Engineer: How does a small helical binder grip a surface where exposed leucines and a proline lie among charged side chains? That is the problem at this site on a bacterial BrnT family toxin.

The target is: MLIRFEWDEAKSQSNQRKHGVSFEEACQVFRDPLHVSVQDRIEGSEQRWQTLGLVQDRPLLLVAHTLRDQEGTEIVRIISARKATPIERRRYEQENG

The starting minibinder is: QSSFRSFLIQFALDLYENTEGELREKVLEIYKKYRKVLQKEDPNNEEKYQQLFKELLEVKKQQ

Here is the predicted structure of the unmutated complex.
Amino acid sequence: MLIRFEWDEAKSQSNQRKHGVSFEEACQVFRDPLHVSVQDRIEGSEQRWQTLGLVQDRPLLLVAHTLRDQEGTEIVRIISARKATPIERRRYEQENG
Amino acid sequence: QSSFRSFLIQFALDLYENTEGELREKVLEIYKKYRKVLQKEDPNNEEKYQQLFKELLEVKKQQ
Repeated sequence: MLIRFEWDEAKSQSNQRKHGVSFEEACQVFRDPLHVSVQDRIEGSEQRWQTLGLVQDRPLLLVAHTLRDQEGTEIVRIISARKATPIERRRYEQENG
Repeated sequence: QSSFRSFLIQFALDLYENTEGELREKVLEIYKKYRKVLQKEDPNNEEKYQQLFKELLEVKKQQ
């Protein structure tokens, strides 16, 4: 089963300027076996997800993304990424025990 | 940002990805135990980082 990532490189660079996180770094949250994903409420025509996870050189991250399944491959499109807030850190702790 | 915390996260994730079965579940249990400690850098966590490393090394020795 494969996971593939996609994003707009200009948005990755903007995110790095604004939040200090590139989307290359952000996609690594999915390596965290304890990552916590929740689907946003439906707005418009596209459903979005928020994922909390640990990466090597950052505090806990909150990553906004979409998810679609294409013939057994999960396609994850990264929209934005930032450091988790204290409330979000507690959510990560609670969901994982 | 190369720190002991960063090294431990990488070490744990690599170990998780390269183990299976009972050993993989043990890595997951260790990672869960220390997840709060790993969320950010904190100089007060050095003893916990050392303990985490010892626990992960024990799993790696059995790999």

Analyst: The binder's first helix runs past target Arg31 and the loop around Gln56. Its second covers target Pro33, Leu34 and Leu54 and reaches the helix bearing Tyr92 and Glu93. All structures and binding effects here come from calculation, not experiment. Each mutant is compared with the reference, the best design so far.

Engineer: What does S6E/Q39N/K40P do?

Analyst: Ser6, in the binder's first helix, hydrogen-bonds to target Gln56 and Asp57. Gln39, ending the second, contacts target Leu60, Arg89, Tyr92 and Glu93, and binder Lys40 lies near that arginine. The mutant is predicted to bind far worse. No reliable pose emerges, so the cause stays open.

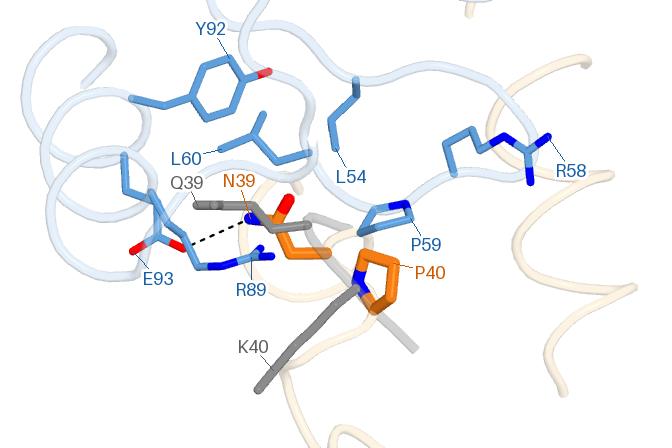
Q39N/K40P near target Leu60, Arg89 and Glu93, with old side chains gray, new ones orange and target residues blue. Each close-up shows one of several predicted models, with close polar atoms joined by dashes; the discussion ignores those that don't recur across predictions.

Engineer: And R5A/R35K?

Analyst: Both arginines hydrogen-bond to target backbone: Arg5 from the first helix to Arg58, and Arg35 from the second to Glu93 and Asn96. The pair is computed to be very unfavorable. Losing those bonds could matter, but there is no dependable structure to check.

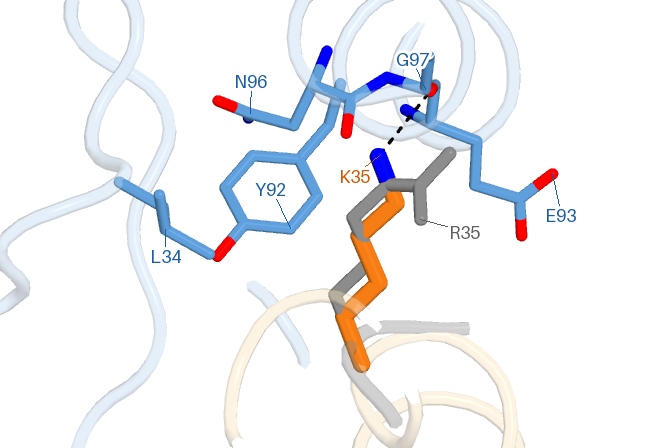
R35K beside target Leu34, Glu93 and Asn96.

Engineer: What about Y16L/K36W?

Analyst: Binder Tyr16 rests on target Pro33, and binder Lys36 on target Glu93. The modelled interaction gets much weaker. The binder's placement becomes uncertain, and neither change can be singled out.

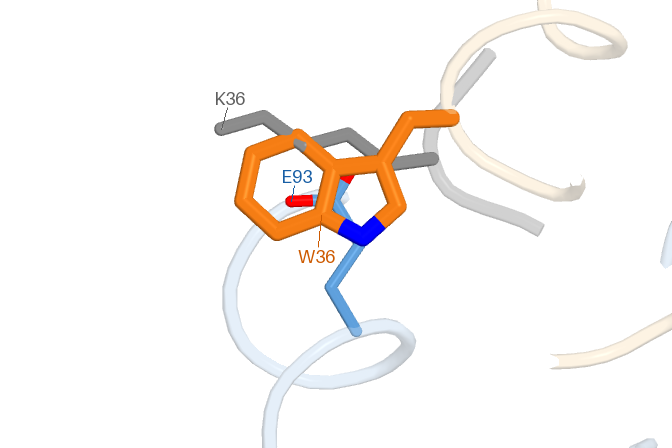
K36W beside target Glu93.

Engineer: How does L13T/R35I fare?

Analyst: Leu13, in the first helix, touches target Arg31, while Arg35 lies against target Leu34, Tyr92 and Glu93. This is expected to be a far weaker binder, with no trustworthy pose. Both new residues are beta-branched, which may strain the helices.

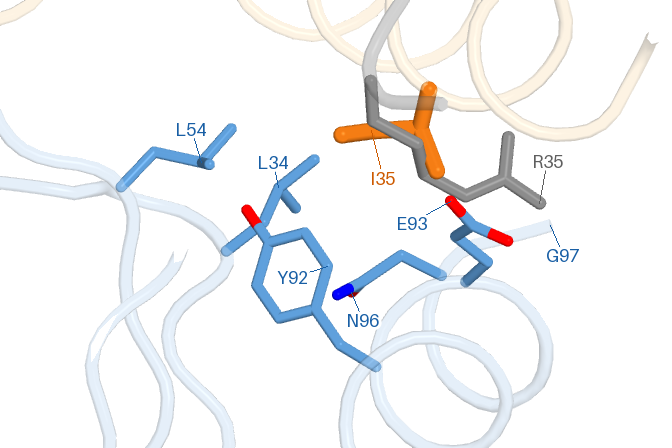
R35I near target Leu34, Tyr92 and Glu93.

Engineer: And L13F/Y31K?

Analyst: Leu13 meets target Arg31. Second-helix Tyr31 hydrogen-bonds to target Asp32 and covers Pro33, Leu34 and Leu54. The mutant is predicted to bind much worse. No clear pose results, though a lysine charge on that nonpolar patch is a plausible cost.

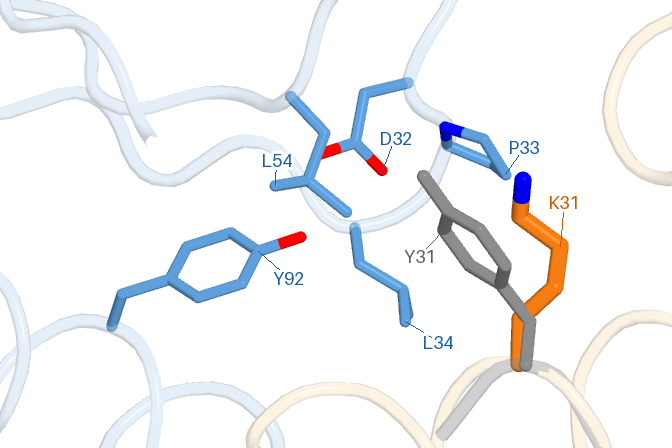
Y31K near target Asp32, Pro33 and Leu34.

Engineer: What happens with L13F/Q39L/Q51E?

Analyst: Leu13 touches only target Arg31, Gln39 hydrogen-bonds to target Leu60, Arg89 and Glu93, and third-helix Gln51 has no steady contact. The modelled interaction gets much stronger, and this becomes the reference. Phe13 spreads across target Arg31, Asp32, Pro33 and Leu54. Leu39 fits against target Leu60, Arg89, Tyr92 and Glu93 without glutamine's hydrogen bonds. Better nonpolar burial probably helps, though no change is isolated.

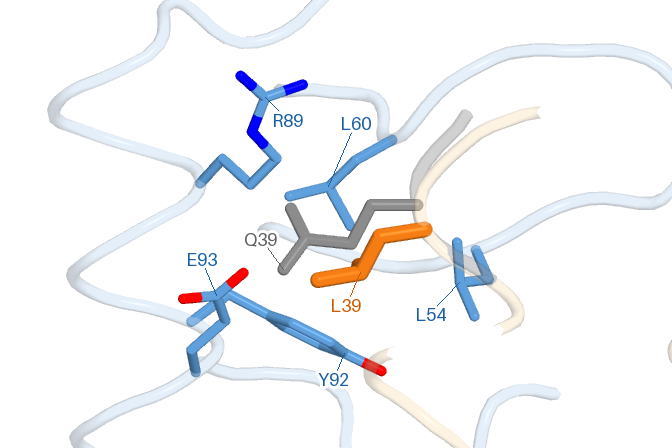
Q39L among target Leu60, Arg89, Tyr92 and Glu93.

Engineer: From there, what does S2E/S6D/Y31M do?

Analyst: Ser2, in the binder's opening loop, grazes target Asp57, and Ser6 hydrogen-bonds to it. Tyr31 bonds to target Asp32. The mutant is predicted to bind about equally well, so the reference stays. Met31 keeps target Pro33 and Leu34 covered, while Asp6 sits near the like charge of target Asp57. Gains and losses may cancel.

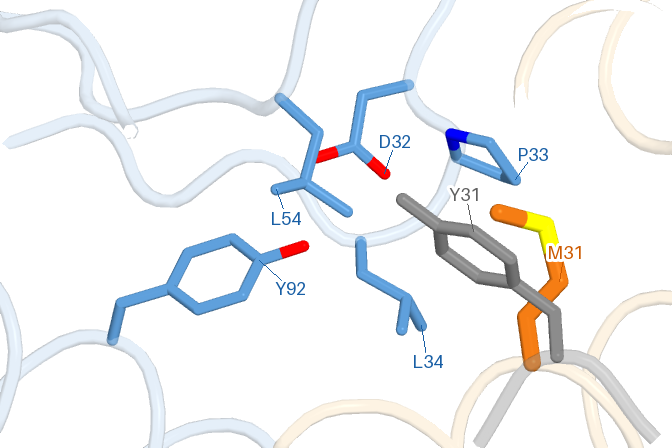
Y31M near target Asp32, Pro33 and Leu34.

Engineer: And S2E/Q10N/L39W?

Analyst: Ser2 skims target Asp57, Gln10 leans on target Gln56, and Leu39 sits between target Leu60 and Tyr92. The combination is computed to be strongly unfavorable. Asn10 gains a hydrogen bond to target Arg31, but Trp39 loses target Leu60 and Glu2 approaches target Asp57. Excess bulk and repulsion are both possible causes.

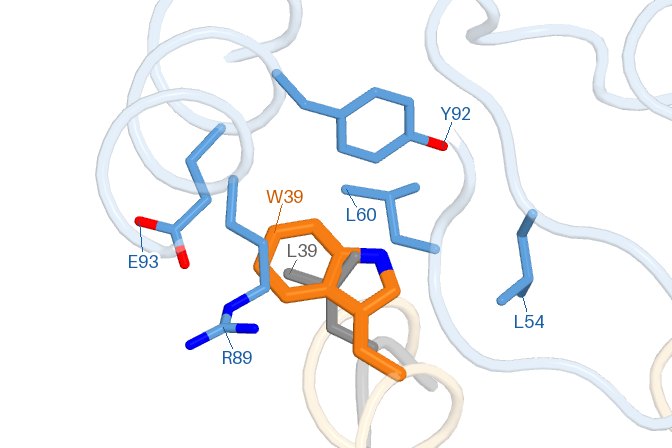
L39W among target Leu60, Arg89 and Tyr92.

Engineer: What about I9V/L38I/L39F?

Analyst: Ile9 touches target Val55, Leu38 just reaches target Leu54, and Leu39 occupies its niche by target Leu60. A much weaker binder is expected. Val9 shifts to target Gln56, Ile38 and Phe39 meet target Leu54, and the Leu60 contact disappears. All remain nonpolar, so shape seems to matter.

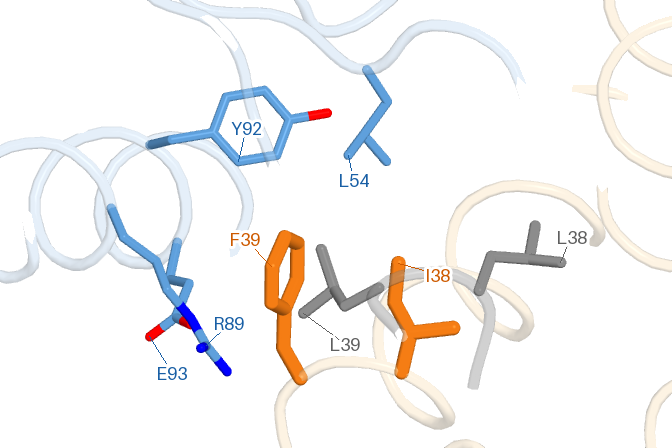
L38I/L39F near target Leu54 and Tyr92, with the old binder laid onto the new pose.

Engineer: How does I9F/Q10D do?

Analyst: These first-helix neighbors lie against target Val55 and Gln56, respectively. The mutant is predicted to bind far worse. Asp10 forms a salt bridge with target Arg31, and Phe9 reaches target Leu54. However, binder Phe13 leaves that leucine and Arg5 loses its bond to target Arg58, suggesting that the new ring displaces useful contacts.

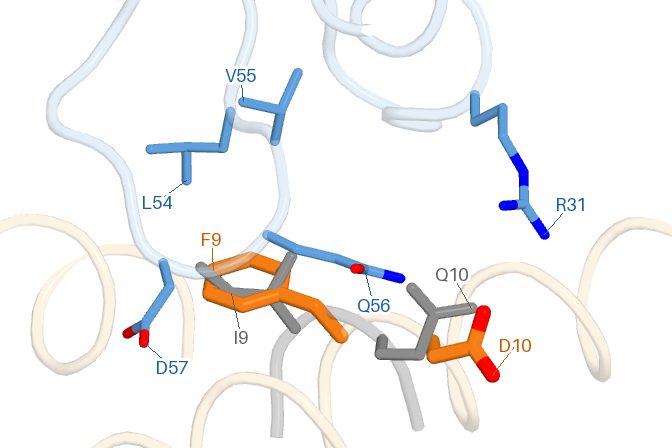
I9F/Q10D near target Arg31, Leu54 and Gln56.

Engineer: And L8A/E29K/R35K?

Analyst: Binder Leu8 and Glu29 make no lasting contact, while Arg35 touches target Asn96 and bonds to the Glu93 backbone. The set is computed to be favorable and becomes the reference. Lys35 bonds to the backbone of both residues and touches target Leu34, and Arg5 gains a bond to target Gln56. Lysine may suit the backbone carbonyls at this helix end, although the other changes could contribute indirectly.

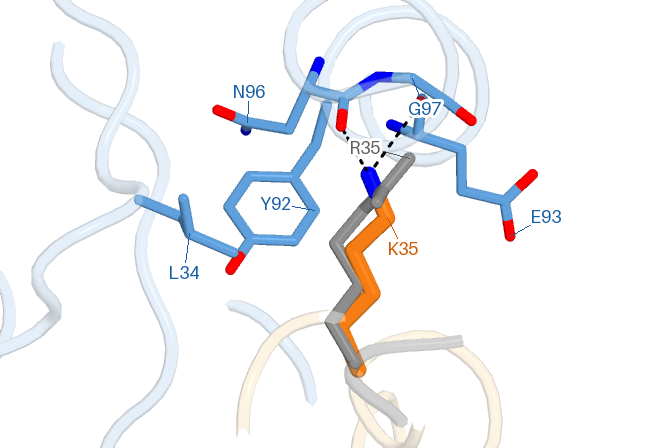
R35K beside target Leu34, Glu93 and Asn96.

Engineer: What does Y31W/K35D/L39Y do?

Analyst: Tyr31 covers target Asp32 through Leu34, Lys35 holds those carbonyls, and Leu39 fills its niche. The modelled interaction gets far weaker. Both new rings keep broad contact, but Asp35 hardly reaches the target. A short acid cannot donate lysine's hydrogen bonds, which likely contributes.

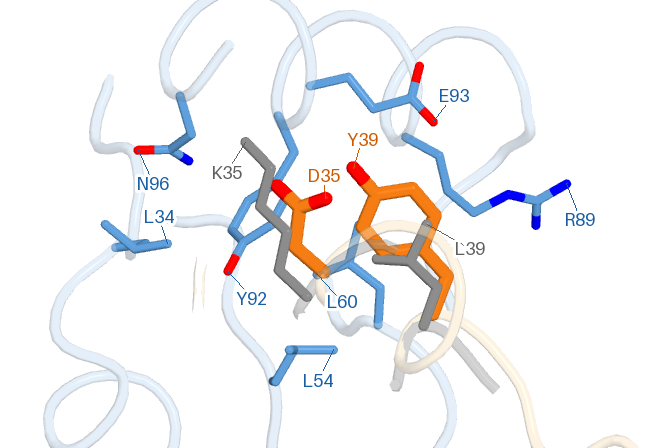
K35D/L39Y near target Leu60, Glu93 and Asn96.

Engineer: And F13R/L28V/K36R?

Analyst: Phe13 spans target Arg31 through Pro33, Leu28 covers target Pro33 and Leu34, and Lys36 meets target Glu93. This is expected to be a much weaker binder. Arg36 keeps its contact, but Arg13 brings positive charge beside target Arg31, and Val28 only brushes target Leu34. Repulsion and lost packing probably combine.

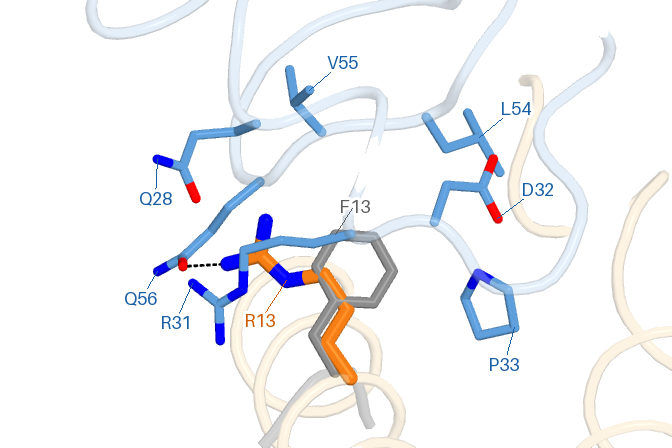
F13R near target Arg31, Pro33 and Gln56.

Engineer: What about F13P/K32N?

Analyst: Phe13 covers that same stretch, and second-helix Lys32 rests on target Leu34. The pair is computed to be roughly neutral and is not kept. Pro13 touches only target Arg31, while Asn32 adds a bond to the backbone of target Asn96. That may compensate, but the contacts don't explain why proline is tolerated in a helix.

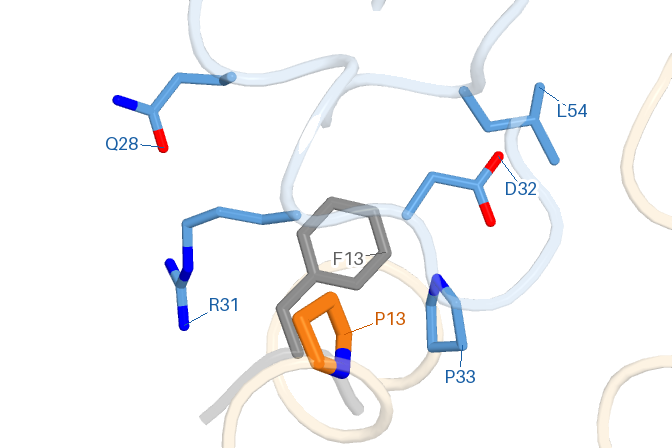
F13P near target Arg31, Asp32 and Pro33.

Engineer: How does F13W/L39K fare?

Analyst: Phe13 lies by target Pro33, and Leu39 by target Leu60 and Tyr92. The mutant is predicted to bind much worse. Trp13 reaches more widely but leaves Pro33. Lys39 forms a salt bridge with target Glu93 while losing Leu60 and Tyr92. The charge pair may be poor compensation for nonpolar packing.

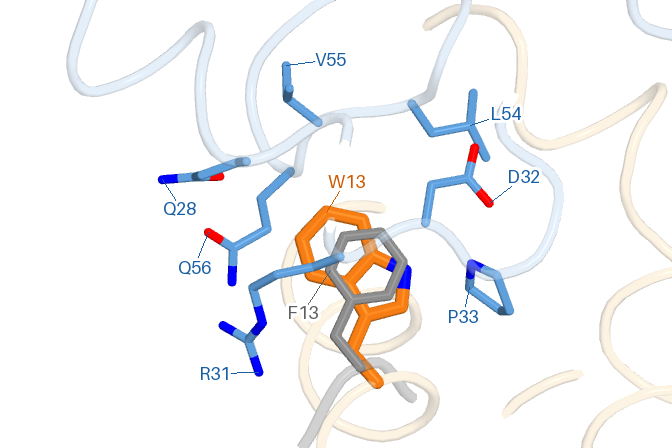
F13W near target Gln28, Arg31 and Leu54.

Engineer: And I9K/E17D?

Analyst: In the first helix, Ile9 now touches target Gln56, and Glu17 pairs with target Arg31. The changes are computed to be highly unfavorable. Asp17 keeps the salt bridge. Lys9 bonds to the backbone of target Val55 and Gln56, but binder Arg5 and Ser6 lose their backbone bonds to that loop, so lysine may compete with them.

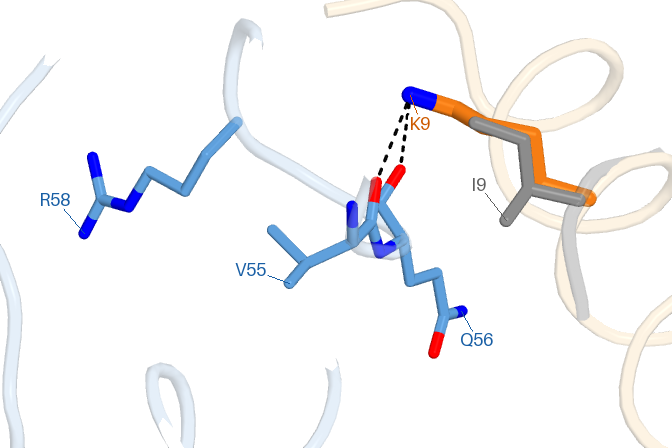
I9K beside target Val55, Gln56 and Arg58.

Engineer: What happens with F13A/E17D/L39F?

Analyst: Phe13 and Glu17 both engage target Arg31, and Leu39 adjoins target Leu60. The modelled interaction gets much weaker. Asp17 and Phe39 retain their partners, but Ala13 loses target Asp32 and Pro33. Lost ring coverage alone is a doubtful explanation, since the Pro13 mutant loses it too. The shorter acid or bulkier Phe39 may contribute.

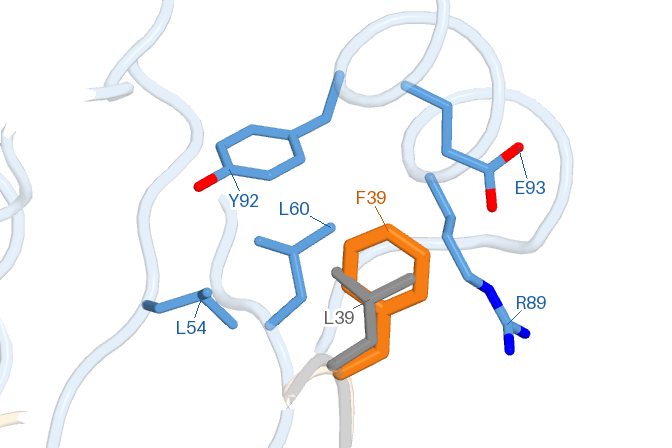
L39F among target Leu60, Arg89 and Tyr92.

Engineer: And Y31M/V37I?

Analyst: Tyr31 hydrogen-bonds to target Asp32 and covers Pro33 and Leu34, while second-helix Val37 has no steady partner. The mutant is predicted to bind better and becomes the reference. Met31 keeps only the nonpolar contacts, Ile37 stays off the target, and Lys35 gains packing against target Glu93. Tyrosine's hydrogen bond appears dispensable, but either change could supply the gain.

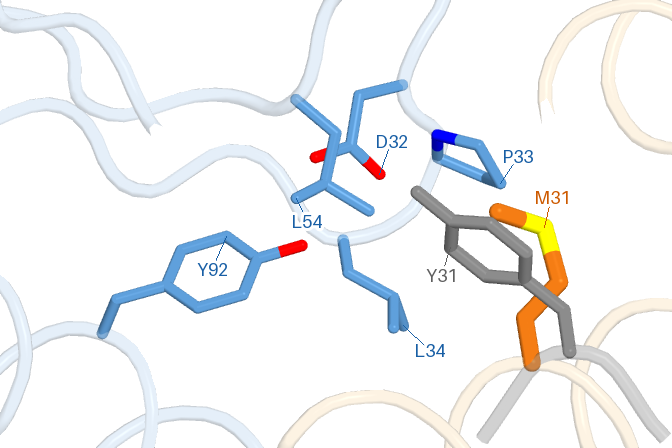
Y31M near target Asp32, Pro33 and Leu34.

Engineer: Which design comes out best overall?

Analyst: That one, carrying L8A/L13F/E29K/Y31M/R35K/V37I/Q39L/Q51E. It is expected to be a far stronger binder than the start, and its interface is modelled with confidence.

Its sequence is: QSSFRSFAIQFAFDLYENTEGELREKVLKIMKKYKKILLKEDPNNEEKYQELFKELLEVKKQQ

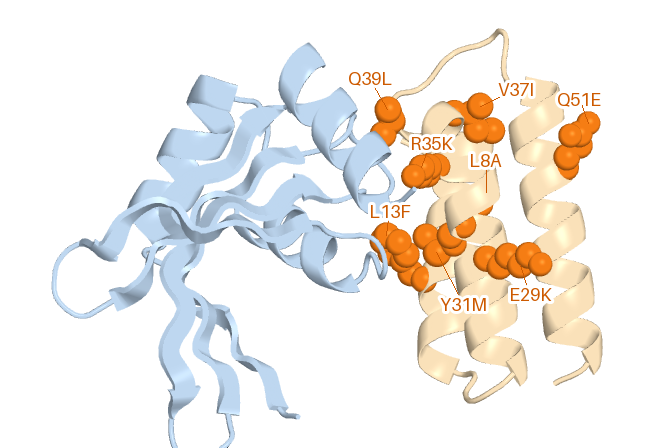
The final complex, with the target pale blue, the binder pale orange and side chains that differ from the start as orange spheres.

Engineer: So what does this target want from a binder?

Analyst: The predictions favor a fitted nonpolar center. Binder Phe13, Tyr16, Leu28 and Met31 gather around target Pro33 and Leu34, and binder Leu39 sits against target Leu60 and Tyr92. Polar residues hold the edges: binder Asp14 and Glu17 pair with target Arg31, while binder Arg5 and Ser6, supported by Ile9, bond to the target's Gln56 loop. Position 35 favors a long hydrogen-bond donor, such as lysine, for the backbone of target Glu93.

Because the changes come in groups, the cautions are inferences. The predictions disfavor mutants with aromatic rings or lysine at binder position 39, positive charge at 9, 13 or 31, and aspartate or isoleucine at 35. They also argue against gaining a salt bridge at the cost of existing packing or backbone hydrogen bonds.